The target is an ANTAR domain-containing protein from Streptomyces.

Target sequence: MEVGQLKHALASHEVVDQAIGVIVATGHMSPGESFDVLREVSMHTNIKLRHVAELVIEWGRTGNLCADVRHELDRRLAQRRAQGAASQPA

Starting minibinder sequence: SRAKMVKTLKKIRKLVDKLYKGGASPDDVISEIDELVAGFGQEAADELPEDFDAMDEFFGRVGALIRLLKDPANEKEARKLINDMIKQFQ

Predicted starting complex, target first:
């Protein structure tokens, strides 16, 4: 792998890691689950994973997120919260 | 890894075939596709992938496939896309 490709991969991984942290804090889930949320948002909005991560970081900073991405993010967070609640019977 | 991507795409191809032969609903197939690609994120989060852009493209093309599967009129296009993806990542 050439140096330019490695630098791009490192920068993309760092951005995705930062977005994972935002989702861990807001969704109260593991880093692996948080990455799956980002991946699902990316797949279902047709936005590249790095770009979704950038939007999530900005959302963590400002509270602002475009409607399409915010809707999908909220749906995926709610889906995982429902799965967690269902696996913890009273 | 590219081998795991190809193995996963071949499983997705079987699901696509099952959908169009009347063996599953689009919602069920889409859920199974989401489950099949679950866990790719943990590997990426644990290691810096040489092929981060390839992984991002992989998820983007799976997302494109999911969108085609929502409309039964897209059978020819969906089958072409999944076969093209298998060739791309071999």
């Amino acid at each position: 792998m050439e140096v330019g490709q490695l630098k791009h991969a490192l920068a993309s991984h760092e951005v995705v890691d930062q977005a994972i942290g935002v989702i861990v804090a807001t969704g109260h889930m593991s880093p692996g689950e948080s990455f799956d949320v980002l991946r699902e948002v990316s797949m279902h909005t047709n936005i590249k994973l790095r770009h979704v991560a950038e939007l999530v970081i900005e959302w963590g900073r400002t509270g602002n997120l475009c409607a399409d991405v915010r809707h999908e993010l909220d749906r995926r967070l709610a889906q995982r919260r429902a799965q967690g609640a269902a696996s913890q019977p009273a | 890894s590219r081998a795991k991507m190809v193995k996963t795409l071949k499983k997705i191809r079987k699901l696509v075939d099952k959908l169009y032969k009347g063996g599953a609903s689009p919602d069920d197939v889409i859920s199974e596709i989401d489950e099949l690609v679950a866990g790719f994120g943990q590997e990426a989060a644990d290691e810096l992938p040489e092929d981060f852009d390839a992984m991002d493209e992989f998820f983007g093309r799976v997302g494109a496939l999911i969108r085609l599967l929502k409309d039964p009129a897209n059978e020819k296009e969906a089958r072409k896309l999944i076969n093209d993806m298998i060739k791309q990542f071999q």

All structures and binding outcomes described here come from computation, not from measurement.

The first trial changes the binder's Phe59 to Ile and Gly63 to Trp, both in helix 3. Phe59 rests against the target's Phe35, Arg39 and Met43, while Gly63 only grazes Met43. Incorporating these mutations is predicted to reduce affinity, and the variant has no reliable placement on the target. Losing the aromatic ring or crowding Met43 with an indole could each be responsible.

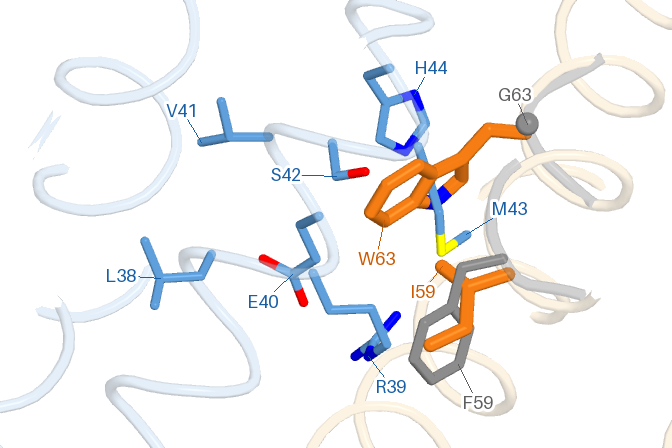
Gly63 to Trp and Phe59 to Ile, overlaid on the earlier pose near target Arg39 and Met43, with old side chains gray, new ones orange and target residues blue. Only one of the repeated predictions is pictured each time, with dashes for its possible hydrogen bonds; the text follows the consensus of the predictions, so the two can differ.

The second trial takes binder Phe40 to His and Arg67 to Trp. Phe40 has no lasting target contact, whereas Arg67 hydrogen-bonds to the target's Asn46 and the backbone of Met43. In this variant, predicted recognition of the target is poorer, and no convincing complex emerges. Tryptophan probably cannot reproduce arginine's flexible hydrogen bonding, although His40 may share the blame.

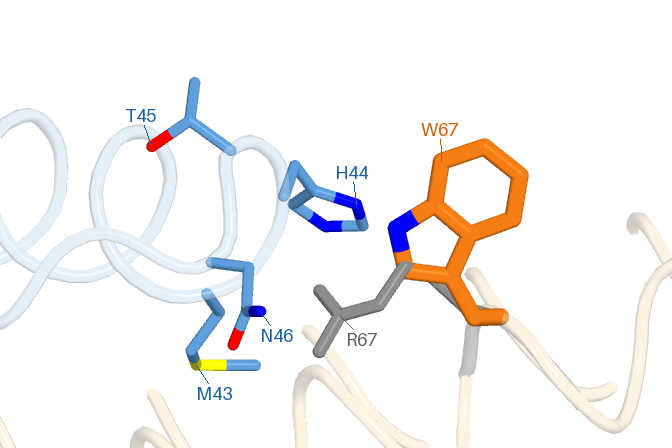
Arg67 to Trp, overlaid on the earlier pose beside target Met43 and Asn46.

Next come Asp56 to Trp and Ile66 to Glu in the binder's helix 3. Asp56 accepts a hydrogen bond from the backbone of target Leu49, and Ile66 leans on target His44. The variant is modelled as a worse binder than the running best, with an uncertain position on the target. Tryptophan has no side-chain acceptor for that bond, and glutamate puts charge at a nonpolar contact, so either could do harm.

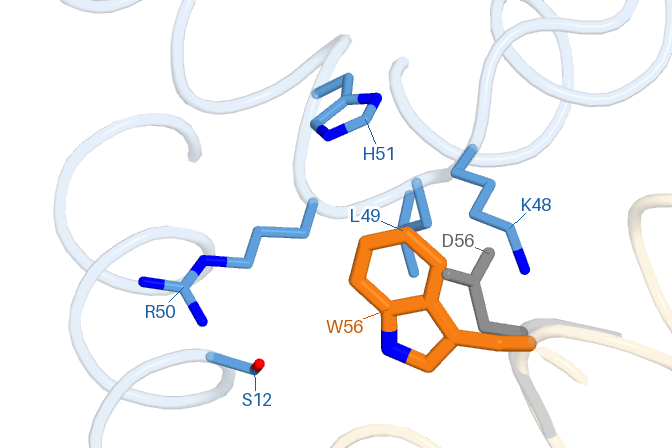
Asp56 to Trp, overlaid on the earlier pose near target Lys48, Leu49 and Arg50.

The fourth trial changes only Ile66 to Gln, again at the contact with target His44. Following this mutation, the target is expected to be bound about as well as by the running best. Gln66 gives up His44 and merely brushes Met43, which suggests that the isoleucine contact contributes little. The starting design stays in place.

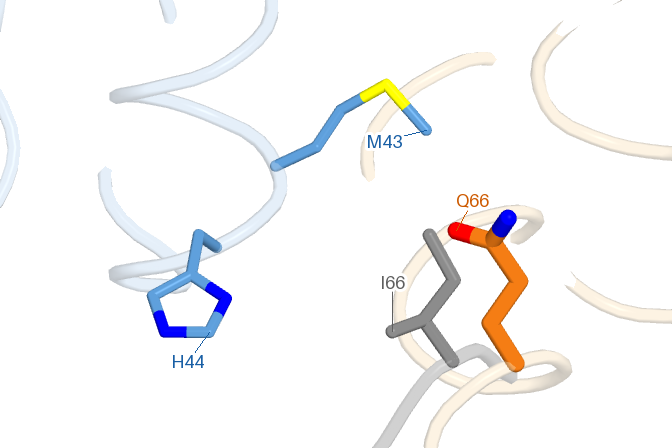
Ile66 to Gln, with target Met43 and His44.

The fifth trial pairs binder Glu50 to Lys with Val62 to Arg. Glu50, in the loop between helices 2 and 3, touches the target's Met1, and Val62 sits against its Met43. With these changes the binder's predicted affinity falls, and its binding mode is left unresolved. A long cation may fit badly beside Met43 and the positive Arg39, but the charge reversal in the loop cannot be excluded.

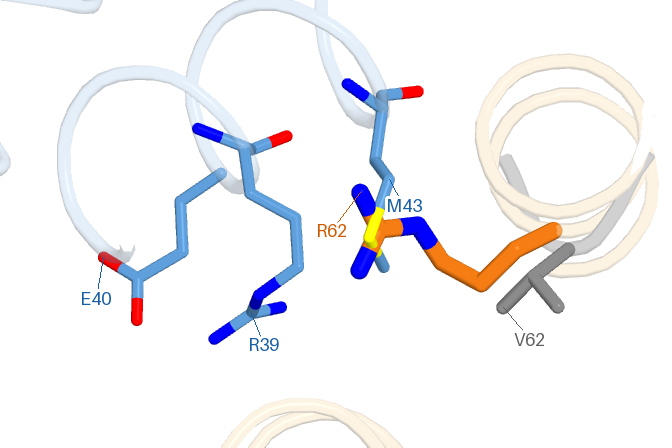
Val62 to Arg, overlaid on the earlier pose near target Arg39, Glu40 and Met43.

The sixth trial introduces Glu47 to Lys and Pro49 to Glu. The binder's Glu47 makes no consistent contact, and its loop residue Pro49 just reaches target Ala9. Where these mutations are made, computed affinity is essentially preserved. Lys47 stays clear of the target, Glu49 lies against His13, and a salt bridge appears between binder Glu57 and target Lys48. These additions bring no evident net benefit, and neither mutation is kept.

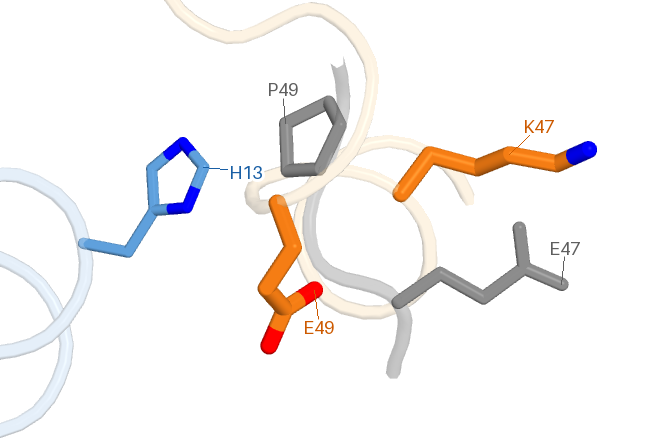
Pro49 to Glu and Glu47 to Lys, with target His13.

The seventh trial turns Ile30 to Thr in the binder's helix 2, where the isoleucine only skims target His44. Incorporating it is predicted to leave affinity about unchanged. Threonine makes the same glancing contact, so hydrophobicity seems to matter little at this edge. The mutation is not retained.

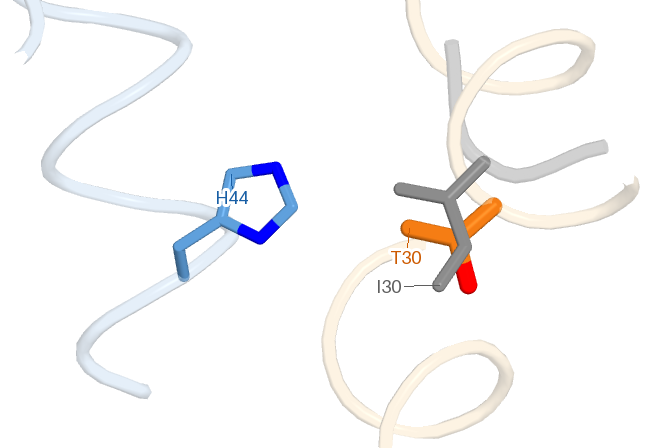
Ile30 to Thr, beside target His44.

The eighth trial changes binder Ala44 to His, at a helix 2 position with no persistent target contact. In this variant, modelled recognition of the target is intact. The histidine finds no partner either, which probably explains why the larger side chain makes so little difference. The starting design remains the running best.

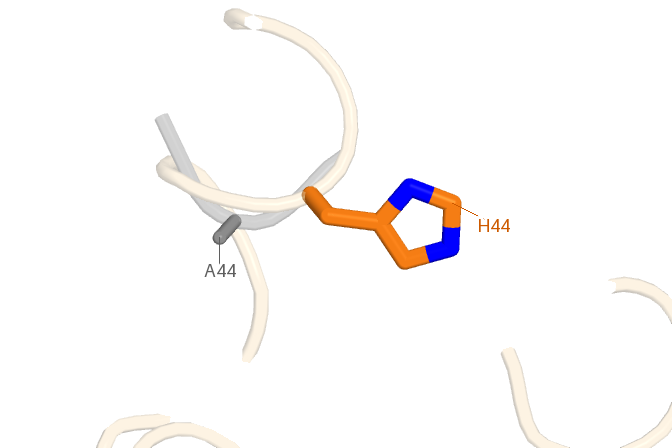
Ala44 to His, with no target residue close enough to be drawn.

In the ninth trial, binder Asp56 to Pro replaces the side chain that bonds to the backbone of target Leu49. This variant is predicted to be a worse binder than the running best, and it cannot be placed with confidence. Proline removes the carboxylate and may also distort helix 3. As with the earlier tryptophan, the missing acceptor is a plausible cause.

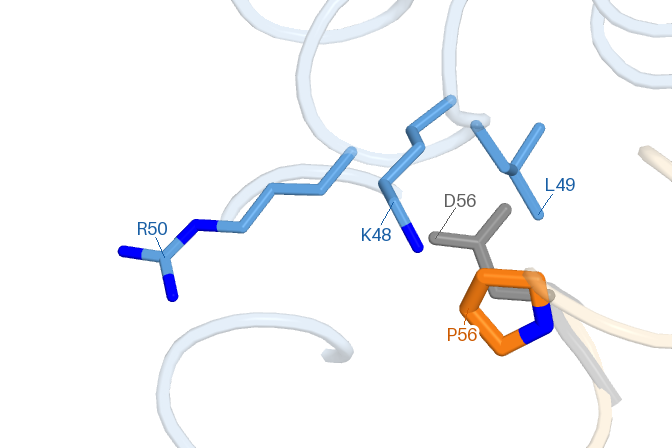
Asp56 to Pro, overlaid on the earlier pose near target Lys48, Leu49 and Arg50.

The tenth trial combines Gln42 to Arg with Ala45 to Tyr in the binder's helix 2. Gln42 touches target Gly32 and hydrogen-bonds to its backbone, while Ala45 has no regular contact. Following these mutations, the target is predicted to be bound far better than by the running best, and both are carried forward.

Arg42 keeps the Gly32 interactions and adds a salt bridge to target Asp36. Tyr45 nestles among the target's His13, Val16, Ile20 and Phe35 and hydrogen-bonds to His13 and Asp17, while binder Phe52 gains contact with His13 and Arg50. Tyrosine appears well matched to this mixed surface, offering a ring to the nonpolar side chains and a hydroxyl to the polar groups. This trial alone cannot divide the credit between the mutations.

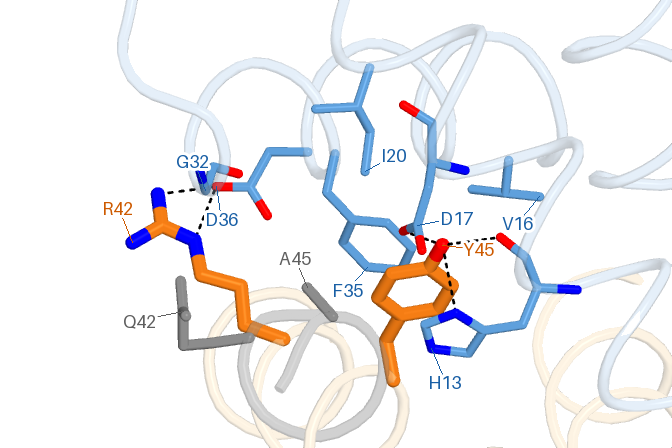
Ala45 to Tyr and Gln42 to Arg, with the old binder overlaid on the new pose near target His13, Asp17, Phe35 and Asp36.

The eleventh trial makes binder Asp56 to Glu. The aspartate now touches target Lys48 and Leu49 and still bonds to the Leu49 backbone. With this modification, the binder's predicted affinity rises. Glu56 stays against Lys48 and hydrogen-bonds to the backbones of both Leu49 and Arg50. The extra methylene probably lets the carboxylate cap the start of this target helix more fully. The variant becomes the running best.

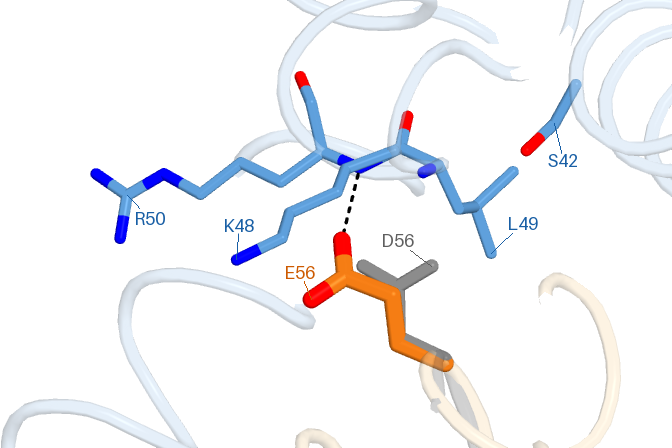
Asp56 to Glu, with target Lys48, Leu49 and Arg50.

The twelfth trial changes Gly41 to Glu in the binder's helix 2, where the glycine lies just within reach of target Phe35. Where this mutation is made, computed affinity drops steeply. Glu41 contacts Phe35 and forms a salt bridge with Arg39, but it also approaches the like-charged Asp36. Binder Arg42 loses its contact with Gly32, and Tyr45 loses backbone hydrogen bonds with His13. Repulsion and added bulk likely unsettle the neighbouring contacts by more than the salt bridge repays.

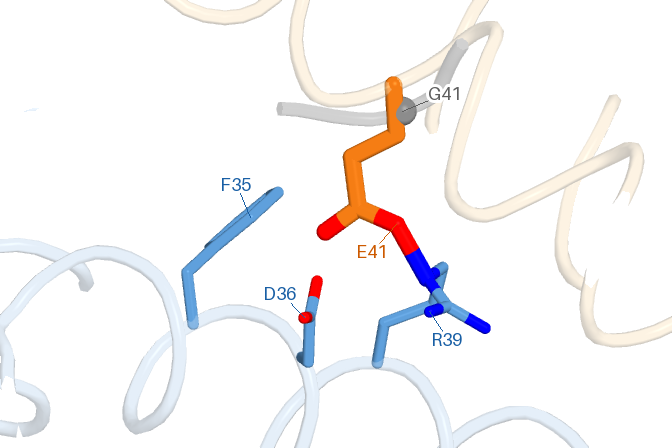
Gly41 to Glu, with target Phe35, Asp36 and Arg39.

The thirteenth trial takes binder Asp34 to Leu, replacing a helix 2 residue that hydrogen-bonds to target His44. Incorporating it is predicted to reduce affinity greatly. Leu34 makes only faint contact with Arg39, Met43 and His44. Binder Glu56 gains a contact with Leu49, but Tyr45 parts from Ile20 and Ile66 from His44. The carboxylate may be a polar anchor that holds the wider interface in register, a role leucine cannot fill.

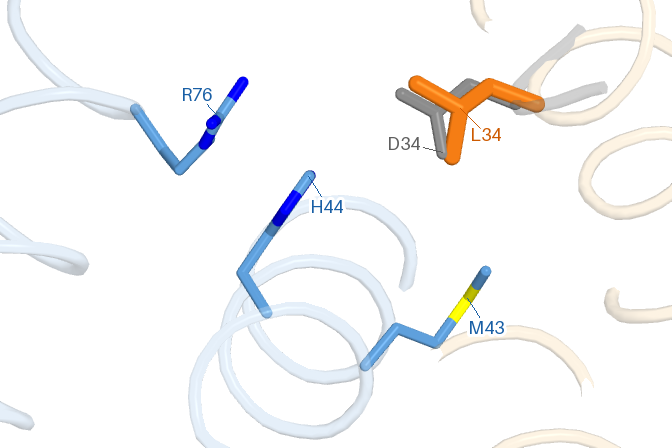
Asp34 to Leu, with target Met43, His44 and Arg76.

The fourteenth trial changes binder Arg42 to Val. In the running best, the arginine lies against target Gly32, and its earlier salt bridge is no longer seen. In this variant, predicted recognition of the target is poorer. Val42 touches Gly32 and Phe35, and binder Asp34 and Phe40 pick up polar contacts with Arg76 and Arg39, respectively. However, binder Val37 leaves Arg39, and Tyr45 loses Ile20 and its bond to the Asp17 backbone. A short, branched side chain here may shift how helix 2 sits.

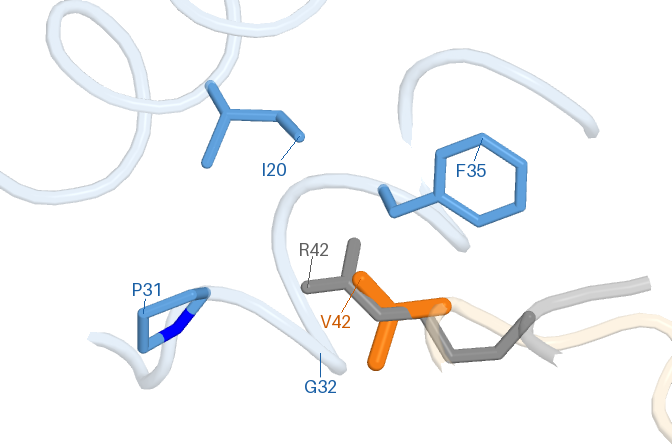
Arg42 to Val, with target Ile20, Gly32 and Phe35.

In the fifteenth trial, binder Tyr45 to Asp replaces the ring that engages target His13, Val16, Asp17, Ile20 and Phe35. The variant is computed to be a worse binder than the running best. Asp45 holds no stable contact and binder Val37 loses Arg39, although Asp34 gains a salt bridge to Arg76. Aspartate, like the original alanine, seems too short to fill the site, which supports a real contribution from the tyrosine.

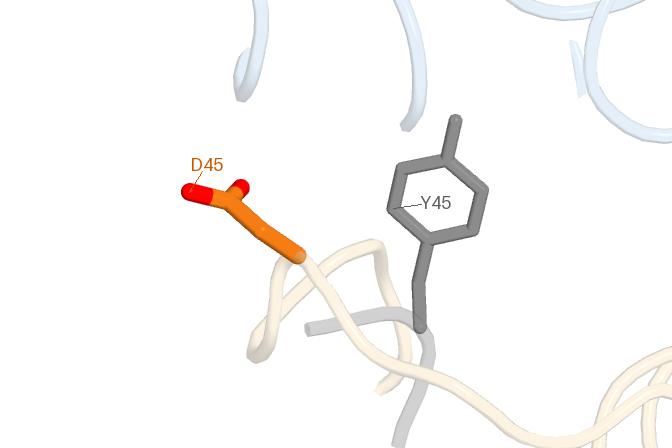
Tyr45 to Asp, with the old binder overlaid on the new pose and no target residue close enough to be drawn.

The sixteenth trial makes Phe52 to Trp and Phe59 to Leu in the binder's helix 3. Phe52 sits among target Ala9, Ser12, His13, Val16, Leu49 and Arg50, and Phe59 among Phe35, Arg39, Met43 and Leu49. Following these mutations, the target is expected to be bound far worse than by the running best.

Trp52 adds a hydrogen bond to Ser12 but loses Ala9 and Arg50, while Leu59 retains only Arg39. Contacts also rearrange along helix 2, where Arg42 trades Gly32 for a salt bridge with target Asp17. Both phenylalanines may be closely fitted to their sites, though their separate effects are unknown.

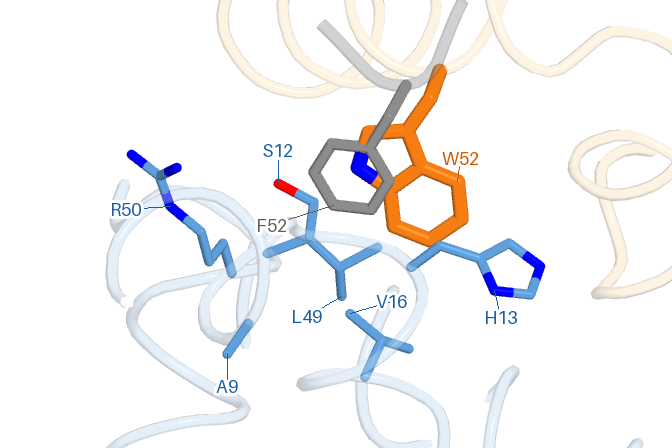
Phe52 to Trp, with target Ser12, His13, Val16 and Leu49.

The best design overall comes from the eleventh trial and carries Gln42 to Arg, Ala45 to Tyr and Asp56 to Glu. It is predicted to bind far better than the starting design, with a confidently modelled interface.

Final sequence: SRAKMVKTLKKIRKLVDKLYKGGASPDDVISEIDELVAGFGREAYDELPEDFDAMEEFFGRVGALIRLLKDPANEKEARKLINDMIKQFQ

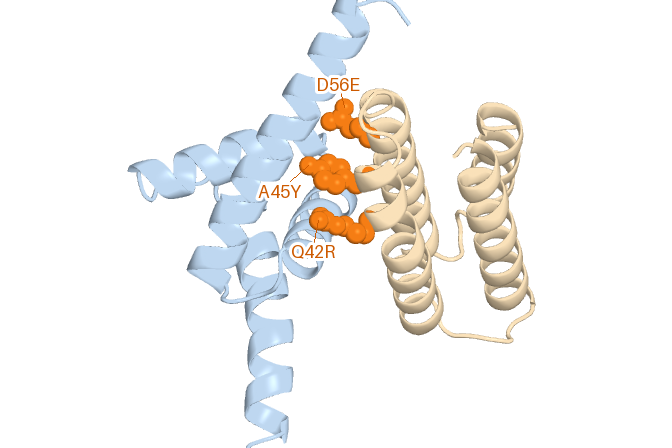
The whole final complex, with the target pale blue, the binder pale orange and side chains that differ from the start as orange spheres.

For this target, the predictions favor an aromatic centre held by polar anchors. Binder position 45 is best served by tyrosine, which covers the target's Val16, Ile20 and Phe35 while bonding to His13 and Asp17. Position 56 favors glutamate, reaching the backbone of target Leu49 and Arg50, and position 34 favors aspartate facing His44. Arginine is preferred to valine at 42, and glycine to glutamate at 41, close to the target's Asp36.

Phe52, Phe59, Val62, Gly63 and Arg67 also appear worth keeping in the binder, although each was changed only alongside another mutation. Positions 30, 44, 47, 49 and 66 tolerate some polar replacements without clear gain. The predictions argue against removing the carboxylates at 34 and 56, shortening Tyr45, or accepting a new salt bridge or hydrogen bond at the cost of the fit around it.